Designing a nanobody against a Ruminococcus XRE family regulator

A phenylalanine on a helix is the most distinctive residue at this site on the target, an XRE family transcriptional regulator from Ruminococcus. The sequence shown may be a single domain of it.

Target: MKKPTPLSLARISKGMTQTQLGKKLGVKQSTVSQWESNINSMSFGDIIRVCKLLGINDLNVLKEEI

Starting nanobody: QVQLVESGGGSVQAGGSLRLSCAASGKTFSIYVMGWFRQAPGKEREGVAALFTRDGDTYYADSVKGRFTVSLDNAKNTVYLQMNSLKPEDTALYYCAAASRGSGIVYEPGFFAYWGQGTQVTVSA

Predicted starting complex, target first:
Amino acid sequence: MKKPTPLSLARISKGMTQTQLGKKLGVKQSTVSQWESNINSMSFGDIIRVCKLLGINDLNVLKEEI
Amino acid sequence: QVQLVESGGGSVQAGGSLRLSCAASGKTFSIYVMGWFRQAPGKEREGVAALFTRDGDTYYADSVKGRFTVSLDNAKNTVYLQMNSLKPEDTALYYCAAASRGSGIVYEPGFFAYWGQGTQVTVSA
């Protein structure tokens, strides 16, 4: 079963592991995993920081199903 | 273009409540996120709350979760911020902001192309 999410695909497209993304954002790999599984667990500030880091300029991208 | 006008700021004692309003006009059909930001003197501007117009999902800063509620009245193109259990640390200039599809990015790109002029919230101990 394939379970990509928009956030996971954006991270992978930048060649980052969940641990590497977490390091850049000051959070644990498990937090990144939780965000990728449930975007609604992110704070507003975290959404902004992640999108800025990953070059996402339309915040709805995070909510599109693949 | 989109214009945003905030209202509802004021002074209140700690534990009190205020409701901010942000009326949007112009090409509002292109707005996909309405948000609230705040800036206290000497501090960086921070995101407080956001509402995605597509699905109605809301997101909050950790410091305001459980106390603040953002909502939208589509008929009036107005977003609200209900602020309960206010603390002195909530004192700031509050801005309404909107993200729009096809918004230009000039020199320092951001998601929110449209901003109100701000409304002051002051919370006394």

Numbering is sequential along each chain, with no antibody scheme applied. The phenylalanine is target F44, and the site also includes hydrophobic I47, I48 and L59, polar N40 and N60, and charged D58, K63 and E64. All structures and outcomes here are computed predictions, and none is an assay measurement. Every change is to the nanobody, and each design is compared with the working design, the best so far.

1. What does Y32H do in CDR1, where the tyrosine lies against target D58, L59 and N60 and hydrogen-bonds to the L59 backbone? The design ranks worse, with no reliable pose. Histidine may be too short and polar to reproduce the tyrosine's fit.

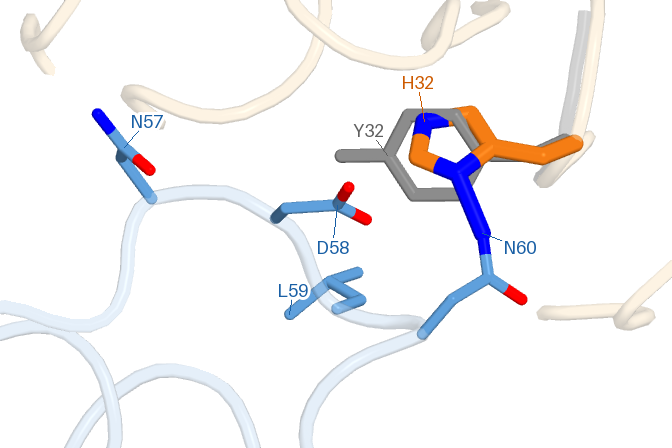
Y32H beside target D58, L59 and N60, with the old side chain gray, the new one orange and the target's residues blue. In every panel, a dashed line is a polar contact in that particular model; the text counts only contacts that most of the models share.

2. How does D55E/Y59D/F112Y fare? In CDR2, D55 forms a salt bridge with target K63, while Y59 hydrogen-bonds to N40 and K63 and covers F44 and I47. In CDR3, F112 rests on target F44 and L59. The combination comes out behind in the prediction, and its placement is uncertain. A carboxylate at 59 plausibly suits those hydrophobic neighbors poorly, though any of the changes could contribute.

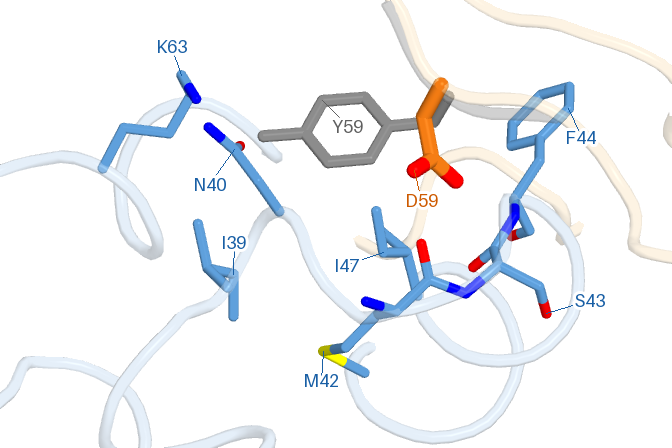
Y59D, overlaid on the earlier pose, near target N40, F44, I47 and K63.

3. Can D55N stand in for the aspartate paired with target K63? It scores far below the working design and yields no dependable pose. Asparagine has nearly the same shape without the charge, so the lost salt bridge is the likely cause.

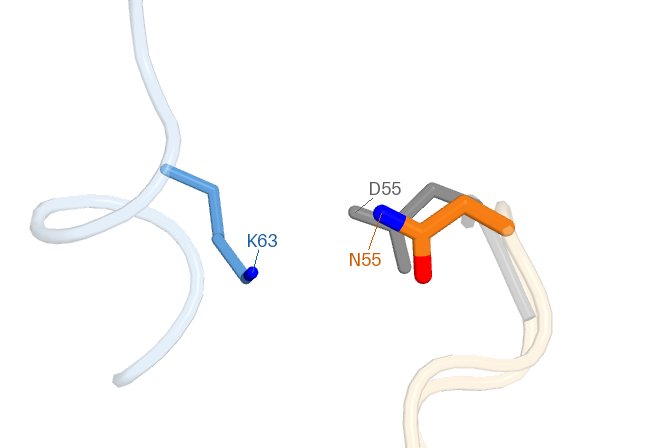
D55N next to target K63.

4. What about V33I/R54L/F112Y? V33 in CDR1 grazes target L59, R54 in CDR2 pairs with E64, and F112 contacts F44 and L59. This set is computed to be unfavorable, and the model cannot place it confidently. Leucine cannot form a salt bridge, and the other changes add bulk near target L59, but their effects cannot be separated.

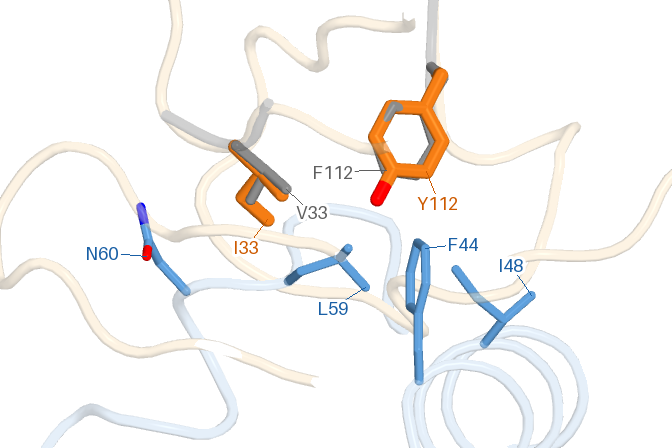
F112Y and V33I, overlaid on the earlier pose, near target F44 and L59.

5. How does F111W affect the CDR3 ring that sits on target I48, C51, I56, N57 and L59? It ranks better and becomes the working design. Tryptophan retains most of those contacts, reaches K52 and hydrogen-bonds to the I56 backbone. Its broader ring and NH donor seem to suit a hydrophobic patch edged by exposed backbone.

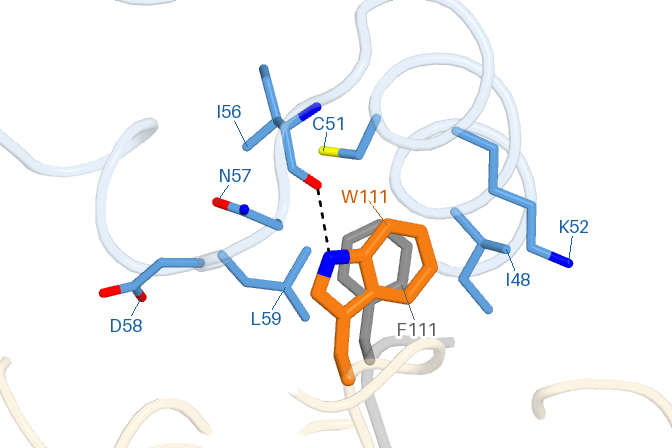
F111W among target I48, C51, K52, I56 and L59.

6. What follows from R54G/D57Y/Y59F in CDR2? R54 now only brushes target N60 and E64, D57 hydrogen-bonds to N40 and pairs with K63, and Y59 hydrogen-bonds to both while covering F44 and I47. The design falls far behind in the prediction, without a trustworthy pose. Removing both a charge and a hydroxyl from around target K63 may be responsible.

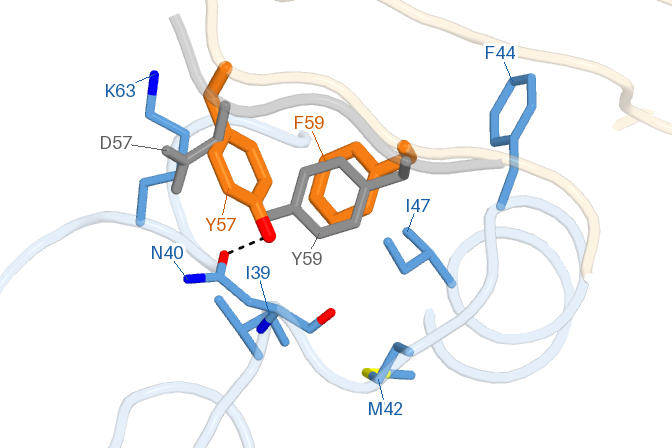
Y59F and D57Y near target N40, F44 and K63.

7. Where does Y32K/Y107F/F112Y land? Y32 lies along target D58, L59 and N60, Y107 in CDR3 has no lasting contact, and F112 touches F44 and L59. It ranks far worse, and no clear pose emerges. Lysine could in principle pair with target D58, but no net benefit shows, and the cause remains open.

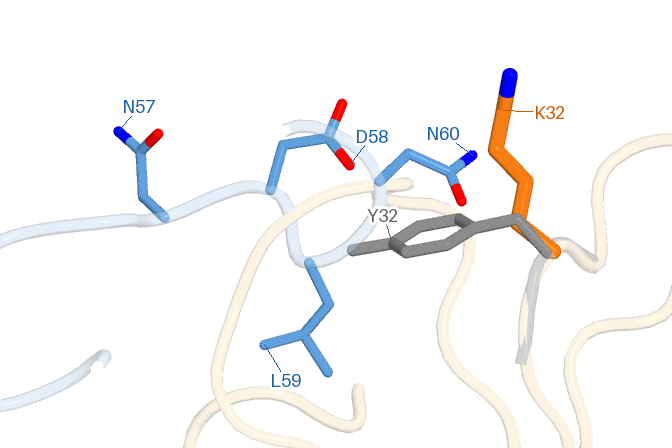
Y32K, overlaid on the earlier pose, beside target D58, L59 and N60.

8. What is the effect of Y59F/G110I/W111G? Y59 hydrogen-bonds to target N40 and K63, G110 makes no steady contact, and W111 covers the patch around I48, C51 and L59. The design scores above the working design and replaces it. I110 takes over that patch, and G111 forms a backbone-to-backbone hydrogen bond with target N57. F59 contacts target I39, N40, F44 and I47 without the hydroxyl's bonds, and binder D57 loses its hydrogen bond to N40. The two CDR3 changes probably cooperate, with glycine making room for isoleucine, though neither is tested alone here.

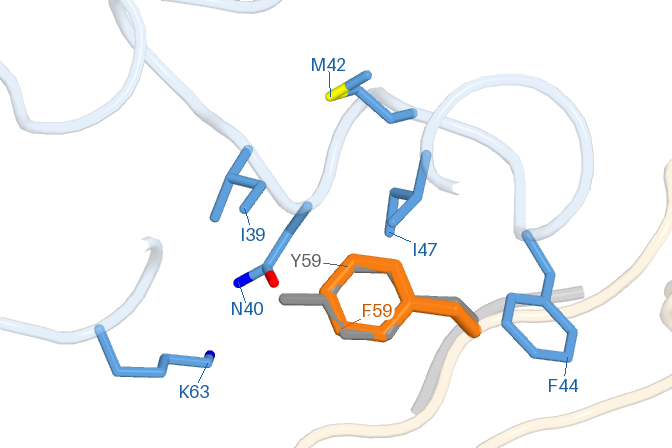
Y59F among target I39, N40, F44 and I47.

9. How does A50I/G111S/F112Y compare, given that A50 in CDR2 and F112 both touch target F44, and G111 bonds to the N57 backbone? It is computed to be strongly unfavorable, with no settled pose. All three changes enlarge residues already in contact, so crowding is a reasonable guess.

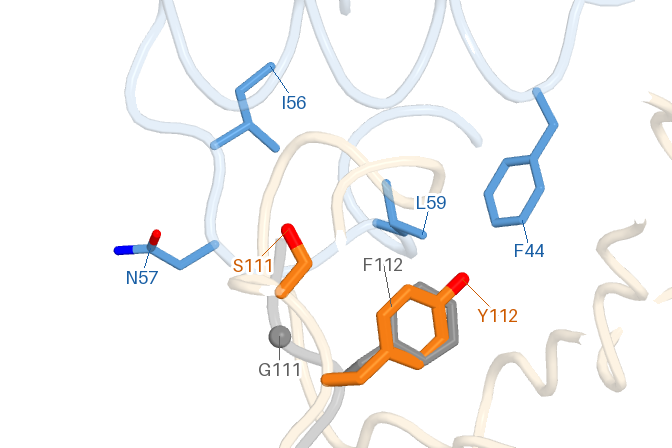
F112Y and G111S, overlaid on the earlier pose, near target F44, N57 and L59.

10. What happens when D57E lengthens an acid that pairs with target K63? The design comes out behind in the prediction. Glutamate keeps the salt bridge and adds a hydrogen bond to target N40, so the contacts do not explain the decline. The longer chain may cost more to hold in place.

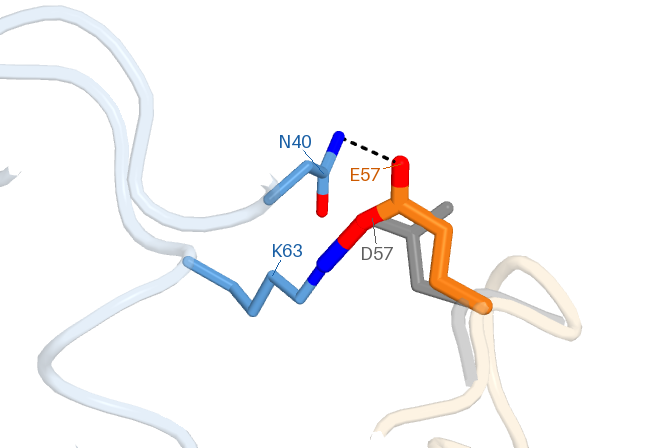
D57E with target N40 and K63.

11. And R54H/D57E/R101L? R54 has no persistent contact at this stage, D57 pairs with target K63, and R101 in CDR3 skims N60. The set scores far below the working design, and its pose is unresolved. The drop exceeds that of D57E alone, suggesting that one or both arginines matter, perhaps through attraction to target D58 and E64.

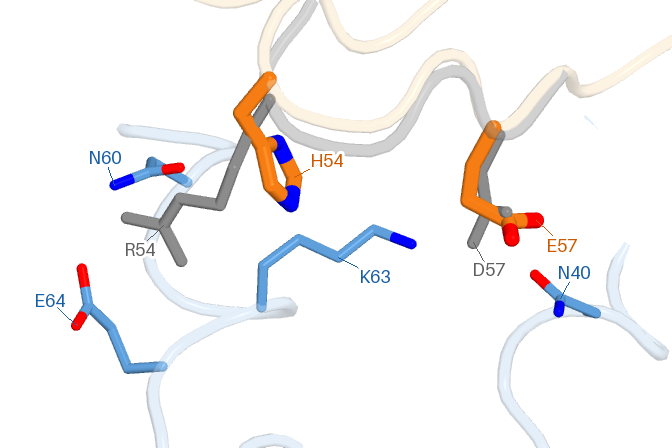
D57E and R54H, overlaid on the earlier pose, near target N40, K63 and E64.

12. What does Y32S/F59P/I110L bring? Y32 hydrogen-bonds to target D58 and the L59 backbone, F59 spans I39, N40, F44 and I47, and I110 meets I48, C51 and L59. The design comes out ahead in the prediction and is carried forward. S32 hydrogen-bonds to target N60, P59 stays on F44 and I47, and L110 stays on I48 and L59. Binder D57 now leans on target N40, while framework D62 approaches the like-charged target D46. Smaller side chains may let the nanobody seat differently, but no single change can be credited.

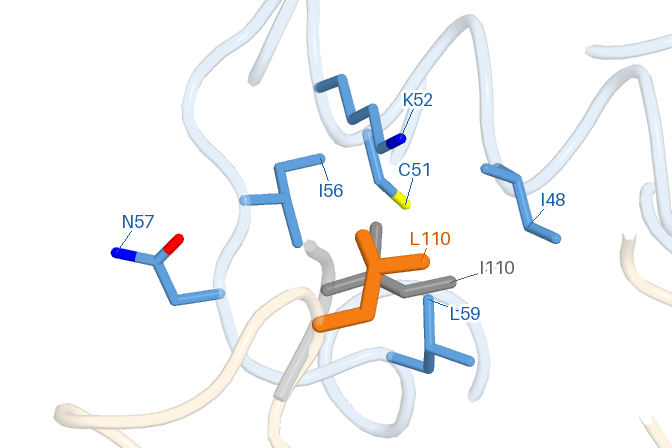
I110L near target I48, C51 and L59.

13. What does L110G do to the residue covering target I48 and L59? It ranks worse. Glycine makes a backbone hydrogen bond with target I56, framework F37 reaches I48, and binder D62 no longer sits close to D46. These apparent gains seem not to repay the loss of leucine's hydrophobic cover.

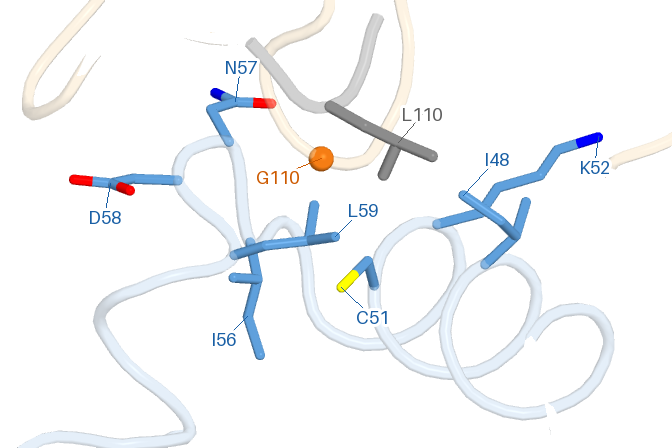
L110G near target I48, I56 and L59.

14. How does S32N/D57N/L110H perform? S32 hydrogen-bonds to target N60, D57 pairs with K63, and L110 contacts I48 and L59. It scores below the working design. N32 touches N60 without the hydrogen bond, binder N57 offers K63 a hydrogen bond in place of a salt bridge, and H110 meets I48 and K52 but leaves L59. Each could contribute, even though binder F37 gains I48 and the D62 repulsion eases.

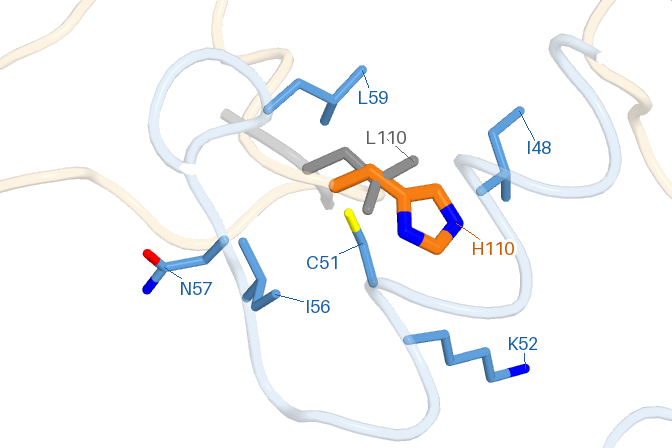
L110H near target I48, K52 and L59.

15. What comes of D55I/I105G/F112H? D55 pairs with target K63, I105 in CDR3 has no stable contact, and F112 lies on F44 and L59. The design ranks far worse. I55 touches K63 without a salt bridge, H112 makes no steady contact, and G105 just reaches target N57. CDR3 appears to shift: R101, G102 and Y107 engage target E64, D58 and K52 respectively, while L110 leaves I48 and G111 loses its backbone bond. The new peripheral contacts probably cannot replace the central ones.

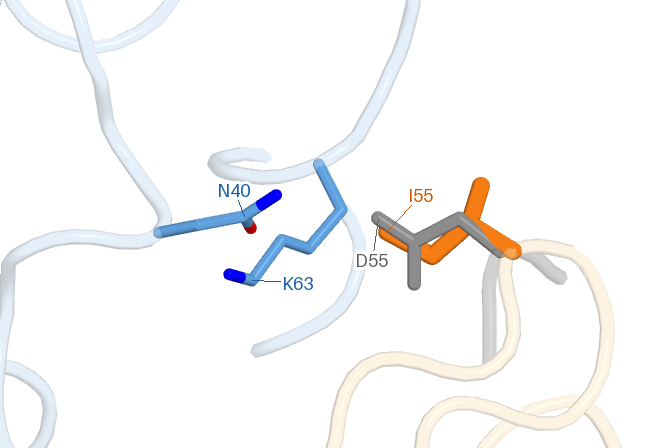
D55I near target N40 and K63.

16. What results from L110S/G111D/F112Y, where L110 covers target I48 and L59, G111 bonds to the N57 backbone, and F112 meets F44 and L59? The computed outcome is strongly unfavorable, with no convincing pose. Added polar groups likely suit this hydrophobic surface poorly.

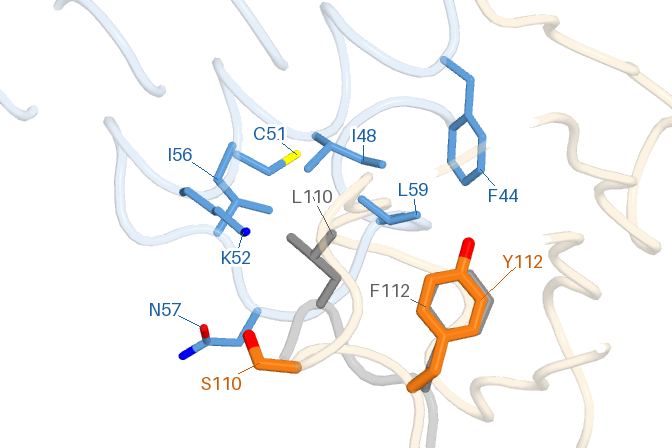
L110S and F112Y, overlaid on the earlier pose, near target F44, I48 and L59.

Design 12 is the best overall, differing from the start by Y32S/Y59P/G110L/F111G. It ranks far better than the starting nanobody, and its predicted interface is moderately confident.

Final nanobody: QVQLVESGGGSVQAGGSLRLSCAASGKTFSISVMGWFRQAPGKEREGVAALFTRDGDTPYADSVKGRFTVSLDNAKNTVYLQMNSLKPEDTALYYCAAASRGSGIVYEPLGFAYWGQGTQVTVSA

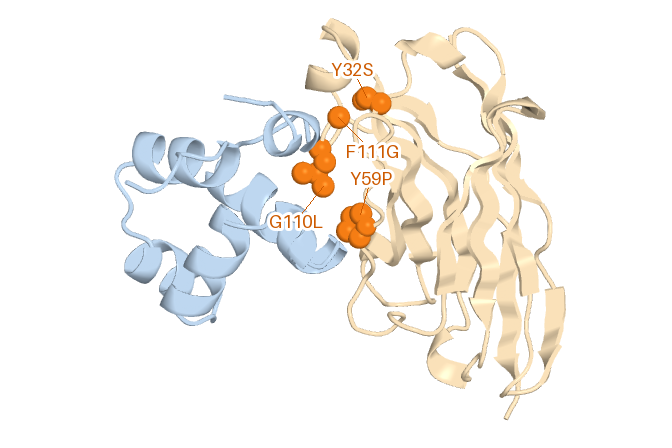
The final complex, with the target pale blue, the nanobody pale orange and the side chains that differ from the start as orange spheres.

The predictions favor hydrophobic cover for target F44, I47, I48 and L59. Binder F37, A50, P59 and F112 surround F44, and Y60 bonds to its backbone. The I48 and L59 patch accepts an aromatic ring at binder position 111, or isoleucine or leucine at 110 with glycine at 111 bonding to the target N57 backbone. Target K63 is best served by aspartates at binder positions 55 and 57, with F52 alongside. At the rim, serine at 32 can hydrogen-bond to target N60.

The predictions argue against neutralizing D55, lengthening D57, or replacing L110 with glycine or a polar residue. Every design with tyrosine or histidine at 112 also falls behind, although neither change is tested alone. Extra hydrogen bonds are not enough to improve the computed ranking, which seems to depend most on covering the hydrophobic surface and keeping target K63 paired with acids.